Interviewer: A phenylalanine on a strand, met by two of the binder's helices, marks this site on the DUF1311 domain-containing protein from Delftia.

The target sequence is: MREYAVLITVLTSALFSAHAQQVYKCGNTYSQTPCAPDAKAVDIRASDGCESAQNRYRSDCFDKRWAESDKESAKLSKEIALGKLRVQKLIDENGPITPPSDATLARNYEACQAAIRTKLKDPDSAKFDAFTRSAKAAPALDYPTWHAAIVYSGLVNAKNSYGGYTGSKFAWCAFDLAEQRILFTRGPD

The starting minibinder, with 66 residues and three helices, is: SDDDEEKERKEKRKELLKVIPRIIDKVKNPNAKKKLKAIFDQVETAKSIFELEPFLYFAIYIYDDN

Modelled complex:
């Protein structure tokens, strides 16, 4: 008997394993075999992974969601857009901003974090991370008004009213151009 | 009006959700990526135009600084 039949069988099996497999939804889990007679097959090729947390920030996943959600159009307010340009002109006319001393920077981080704490359900639980000062002045919107500002921003994670941490959220403070006063604070909620 | 604000919110949301992932792909600093991902999540759930408009600035500002 020829050994070629065994070789052909092995090669056929290897080629067969390269094909996509059917997946069945079994309640809240997925299985490669039907878990019940009424289990429905799902098309895993229809999932490009964009629903996964690791992939939701990929630019191609965003482009797909954008195309799917583009059912209505809206226009930005011209008044708000013109106000932004006016403030940008004021910033440009003010000229370069002197970088703060390390002491001023630390003071302003603490002041910004204190202002953010006042917005939290559990201020004492707050954990701050990745706080930075913007490299340059920019228009900052306190709706509907634009301000010329230096922005301090970072992440805050604090307990909600149920005592659980819900994840880091972005929060920020707009300082005046002299970096002496907080004009307004936004976030985390 | 409320209708005008809703239209502005929808358009700004679309712009931000388009831009932020492209910036995340380009930025190397891990702290900058964390901030951009937090911004993306908050853009998806923002309830008013005044929450959305500043996020475009922060996405660009974080990119320029990192």
């Amino acid at each position: 008997m020829r050994e070629y039949a065994v070789l052909i069988t092995v090669l056929t099996s290897a080629l067969f394993s390269a094909h996509a497999q059917q997946v069945y939804k079994c309640g809240n889990t997925y299985s490669q075999t039907p878990c019940a007679p009424d289990a429905k097959a799902v098309d895993i090729r229809a999932s490009d992974g964009c629903e996964s947390a690791q992939n939701r920030y990929r630019s191609d996943c965003f482009d797909k969601r954008w195309a799917e959600s583009d059912k209505e159009s809206a226009k930005l307010s011209k008044e708000i857009a013109l106000g932004k340009l006016r403030v940008q002109k004021l910033i440009d006319e003010n000229g370069p901003i002197t970088p703060p001393s390390d002491a001023t920077l630390a003071r302003n981080y603490e002041a910004c974090q204190a202002a953010i704490r006042t917005k939290l359900k559990d201020p004492d639980s707050a954990k701050f991370d990745a706080f930075t000062r913007s490299a340059k002045a920019a228009p900052a919107l306190d709706y509907p008004t634009w301000h010329a500002a230096i922005v301090y921003s970072g992440l805050v994670n604090a307990k909600n009213s149920y005592g659980g941490y819900t994840g880091s959220k972005f929060a920020w403070c707009a300082f005046d151009l002299a970096e002496q006063r907080i004009l307004f604070t936004r976030g985390p909620d | 009006s409320d209708d005008d604000e809703e239209k502005e919110r929808k358009e700004k949301r679309k712009e931000l959700l388009k831009v932020i992932p492209r910036i995340i792909d380009k930025v190397k600093n891990p702290n900058a990526k964390k901030k951009l991902k937090a911004i993306f999540d908050q853009v998806e759930t923002a309830k008013s135009i005044f929450e959305l408009e500043p996020f475009l600035y922060f996405a660009i500002y974080i990119y320029d600084d990192n």

Designer: That is target F170. Every structure and binding effect we discuss is computed, not measured.

Interviewer: In the binder's third helix, P54 rests on target W172. What does P54Q do?

Designer: It ranks far better and becomes the best design so far. Q54 still meets target W172 and hydrogen-bonds to the backbone of target L141 as the binder shifts. Glutamine probably helps both by supplying a donor and by removing a proline from a helix.

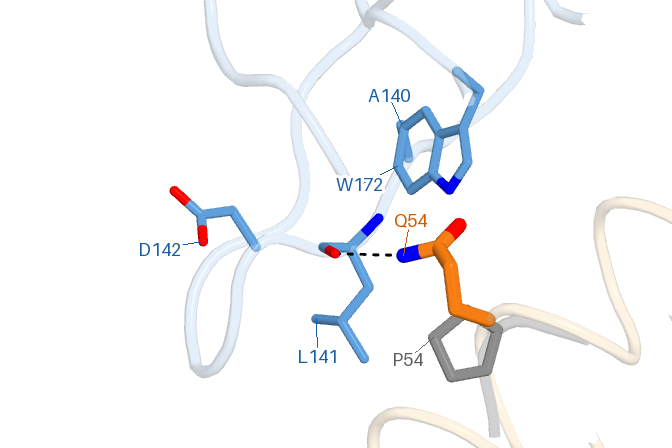
P54Q, with the old side chain gray, the new one orange, and target A140, L141, D142 and W172 blue. The close-ups each come from a single predicted structure, whose polar contacts are dashed; the discussion ignores those that don't recur across predictions.

Interviewer: What about adding P21I/K37L/F50Y/F58W? Binder P21 and K37 have no stable partners, F50 touches target I80, L141 and Y143, and F58 touches target V151, F170 and W172.

Designer: The modelled interface deteriorates sharply. Y50 trades target L141 for L76, W58 loses target V151, and binder Y61 loses its hydrogen bond to target P139. The larger rings may fit poorly, though their effects aren't isolated.

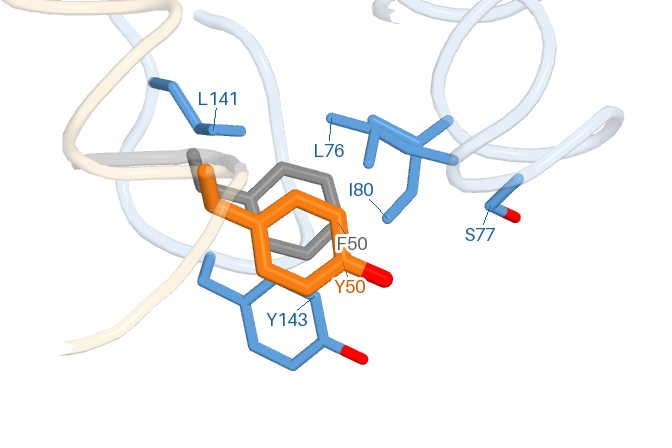
F50Y beside target L76, I80, L141 and Y143.

Interviewer: And K18P/D25Q/Q42M/Y57F? Binder K18 and D25 lack steady contacts, Q42 bonds to the target backbone at F170 and P188, and binder Y57 bonds to target K84 and lies against W146.

Designer: It ranks far worse, and the binder can't be placed reliably. Lost hydrogen-bonding groups and a proline in the first helix are both plausible causes.

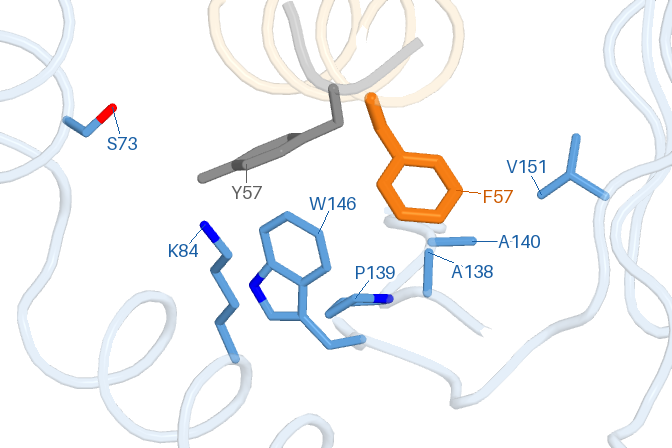
Binder Y57F, overlaid on the earlier pose, near target K84, P139 and W146.

Interviewer: Take D25G/F50E/Y57D/F58Q. Binder D25 is free, while the three rings contact target residues including Y143, K84 and F170, respectively.

Designer: This is predicted to improve binding greatly, and all four substitutions carry forward. E50 forms a salt bridge with target R186 and bonds to the backbone of target Y143, despite target D142's like charge nearby. D57 pairs with target K84, and Q58 stays against target F170 and W172. Matching those positive charges probably helps, but no single substitution can take the credit.

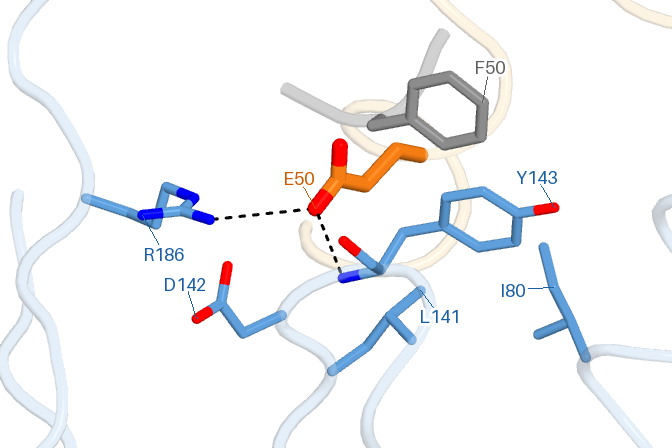
F50E among target L141, D142, Y143 and R186.

Interviewer: How does P21A/A32S/D65E fare? Of these binder residues, only D65 has a steady partner, bonding to the backbone of target A135.

Designer: It ranks far worse. E65 keeps that bond and reaches target S134, and A21 meets target S59. Binder K35 loses its bond to target A130, which may contribute, but the contacts don't explain so large a drop.

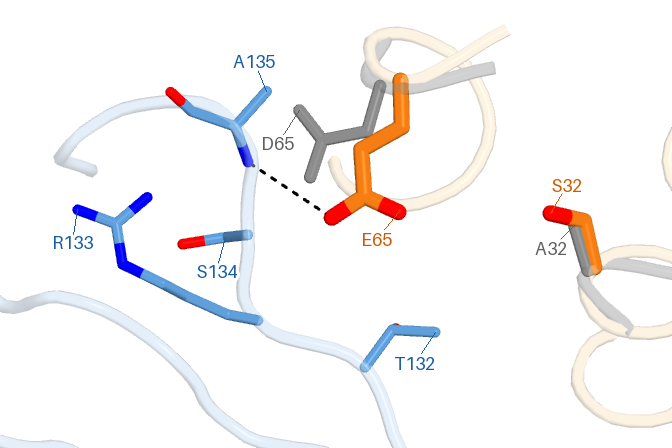
D65E and A32S with target T132, R133, S134 and A135.

Interviewer: What of E15A/V19L/E50L/E53K? Binder E15 grazes target S69, V19 is free, E50 pairs with target R186, and E53 touches target I80.

Designer: The ranking is essentially unchanged, so the variant isn't kept. L50 gives up the salt bridge, while K53 forms one with target D63, and A15 and L19 reach target F62. Gains and losses may cancel in the shifted pose.

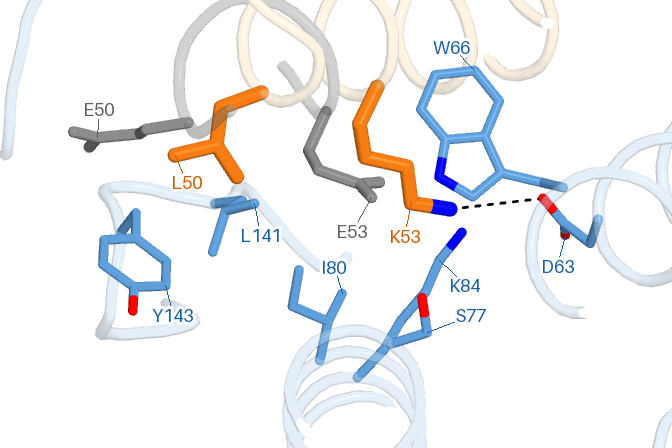
E53K and E50L with target D63, W66, K84 and Y143.

Interviewer: And K18I/K37Q/E53D? Among these, only binder E53 holds a contact, with target I80.

Designer: It is predicted to impair binding severely. None of the new side chains settles on the target, and binder Q42 no longer rests on target F170. Aspartate may be too short at position 53.

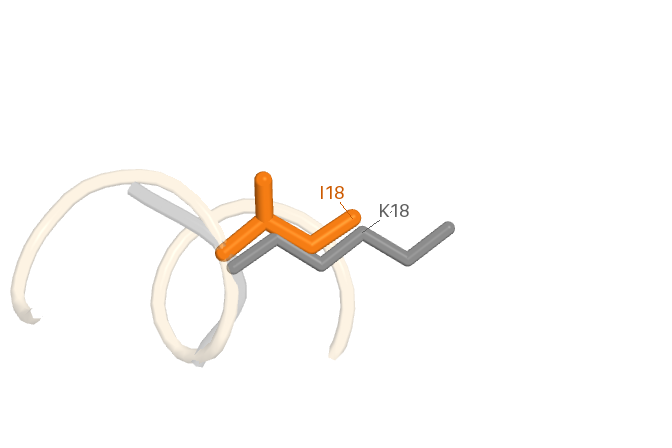
K18I, with no target residue close enough to draw.

Interviewer: Binder D64 only brushes target K136. What happens with D64S?

Designer: It ranks worse. S64 brushes the same lysine, but the binder moves and its K35 loses target A130. The acid may offer a longer-range attraction that serine lacks.

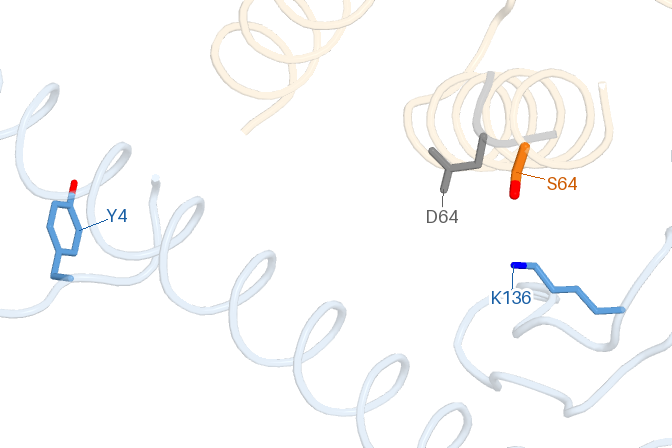
D64S near target Y4 and K136.

Interviewer: What about D65E alone, where the aspartate bonds to target A135's backbone?

Designer: The modelled interface deteriorates. E65 retains the bond and adds target S134, so lost contacts aren't the explanation. Perhaps the longer, more flexible side chain costs more to hold in place.

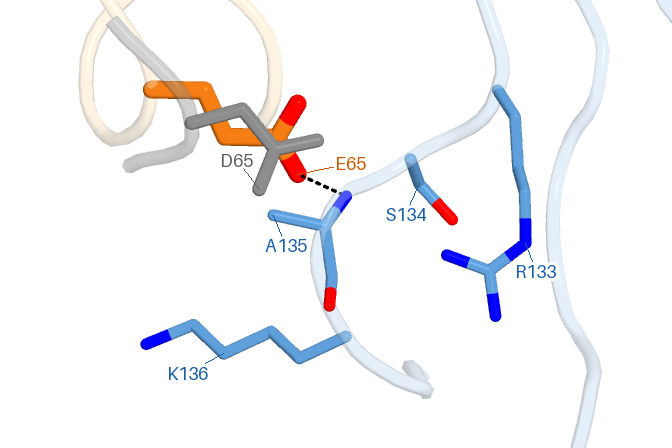
D65E beside target R133, S134, A135 and K136.

Interviewer: Consider E15R/L16I/K34R. Binder E15 skims target S69, L16 has no partner, and K34 forms a salt bridge with target D129.

Designer: It ranks better and is now the best design so far. R34 keeps the bridge and also lies against target L155, R15 reaches target A74, and I16 stays free. Arginine's reach and broad charged group may help, though the three substitutions aren't separated.

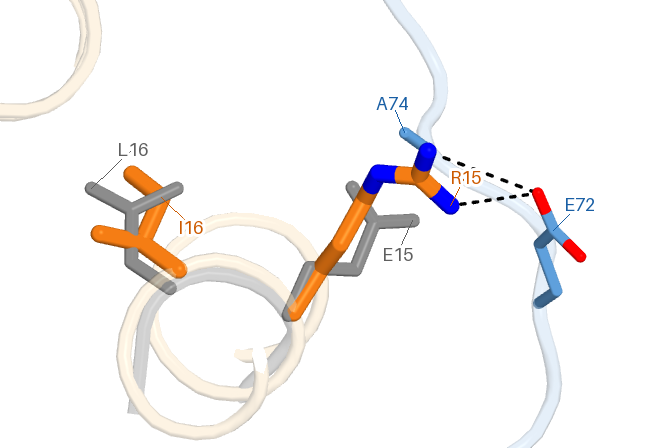
E15R and L16I with target E72 and A74.

Interviewer: And E50L/E53D/Y61W/D65E? Binder E50 pairs with target R186, E53 now touches target L141 and W146, and Y61 and D65 bond to the backbones of target P139 and A135.

Designer: The modelled interface deteriorates badly. L50 loses the bridge, D53 has no lasting contact, and W61 meets target A138 and V151 without tyrosine's hydrogen bond. These losses probably add to the cost that D65E shows alone.

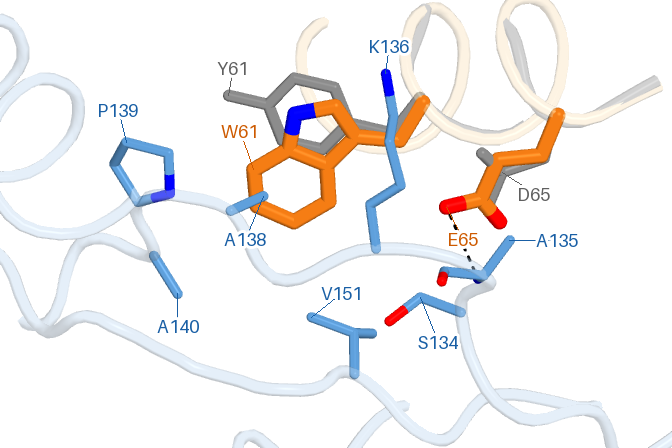
Y61W and D65E with target A135, A138, P139 and V151.

Interviewer: How about R15E/K37Y/I62V? Those binder residues rest on target A74, Y57 and F170, respectively.

Designer: That variant ranks far worse. E15 and Y37 disengage, V62 only grazes target F170, and binder E50 loses its backbone bond to target Y143. Loosening all three helices at once is a likely reason.

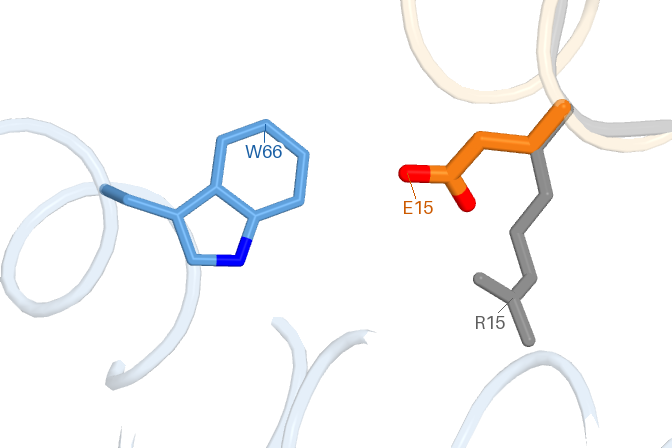
R15E with target W66.

Interviewer: Binder F40 also lies against target Y57. What does F40K do?

Designer: Predicted binding stays about level, and F40 is retained. K40 finds no steady partner, while binder K35 gains a hydrogen bond to target S153. Either the ring contributes little or that gain may offset its loss.

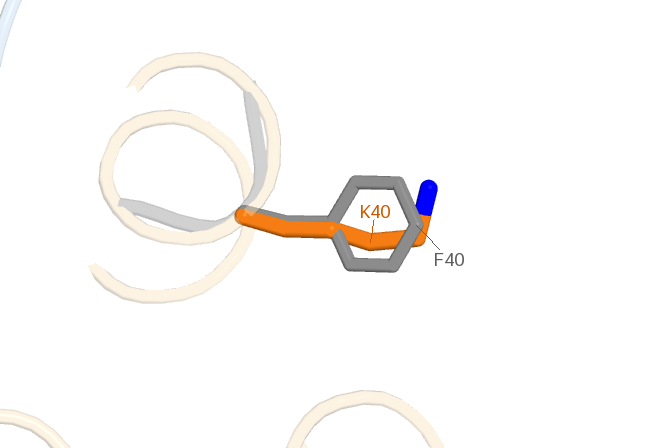
F40K, with no target residue near enough to show.

Interviewer: What about E50H/D57E/I62V? The binder's acids pair with target R186 and K84, and its I62 meets target F170.

Designer: It is predicted to impair binding. E57 keeps its bridge and V62 its contact, but H50 retains only target Y143, and binder Q54 loses its bond to target L141. Those missing polar links may account for the drop.

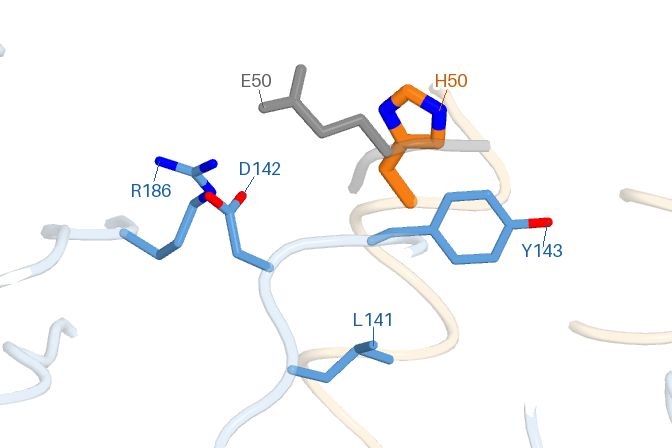
E50H among target L141, D142, Y143 and R186.

Interviewer: And K18L/E53N/D57Y? Binder K18 now touches target F62, E53 touches target L141 and W146, and D57 pairs with target K84.

Designer: It ranks worse. L18 stays on target F62, N53 loses contact, and the new tyrosine meets target W146 with no salt bridge. Ring packing seems not to repay the losses.

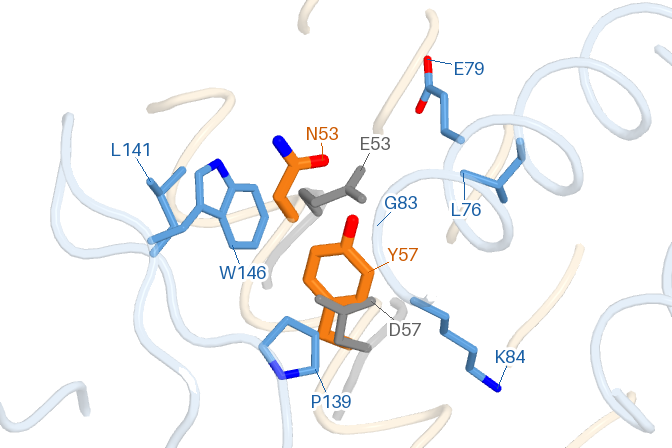
D57Y and E53N with target K84, P139, L141 and W146.

Interviewer: How does P21F/K35N/D57W/Q58F compare? Binder P21 touches target Y57 and F62, K35 bonds to target A130 and T132, D57 pairs with target K84, and Q58 meets target F170 and W172.

Designer: The modelled interface deteriorates. The rings spread further, with F21 reaching target R56 and R65, W57 target I80 and W146, and F58 target V151. However, the bridge to target K84 disappears and N35 misses target T132, suggesting that extra bulk doesn't replace these polar contacts.

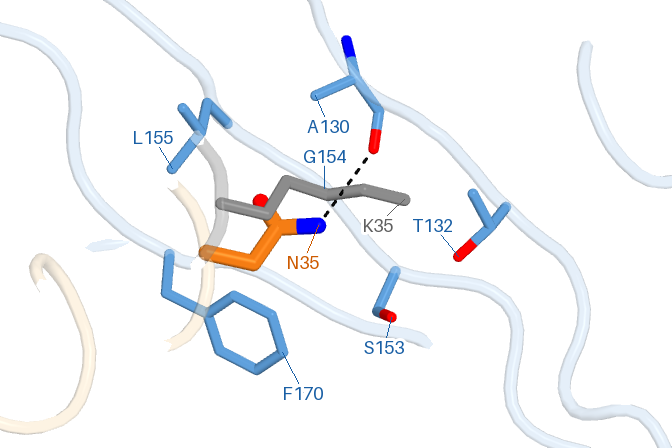
K35N with target A130, T132, L155 and F170.

Interviewer: Which design is best overall?

Designer: The one combining P54Q, D25G/F50E/Y57D/F58Q and E15R/L16I/K34R. It ranks far better than the start, and its interface is predicted with confidence.

Its sequence is: SDDDEEKERKEKRKRILKVIPRIIGKVKNPNAKRKLKAIFDQVETAKSIEELEQFLDQAIYIYDDN

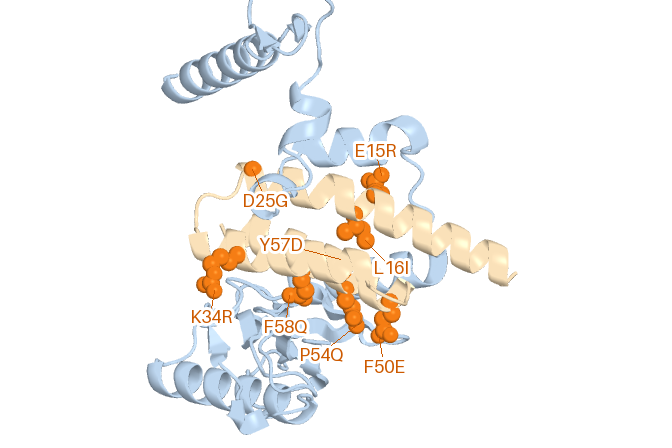
The final complex, with the target pale blue, the binder pale orange, and side chains that differ from the start as orange spheres.

Interviewer: What does this target want from a binder?

Designer: The predictions favor a third helix whose polar side chains find specific partners. The clearest case is glutamine instead of proline at 54, bonding to target L141's backbone. E50 and D57 match target R186 and K84, although their support comes from combined substitutions, and one variant replaces both E50 and E53 at no net cost. Binder Y61 and D65 bond to the target backbone, while I39, Q42, Q58 and I62 surround target F170. On the second helix, the favored design places R34 against target D129, K35 against target A130 and T132, and acids against target R56.

The predictions disfavor lengthening binder D65 to glutamate or replacing D64 with serine. Less certainly, they argue against shortening E53, trimming I62, or putting large rings at binder positions 57 and 58.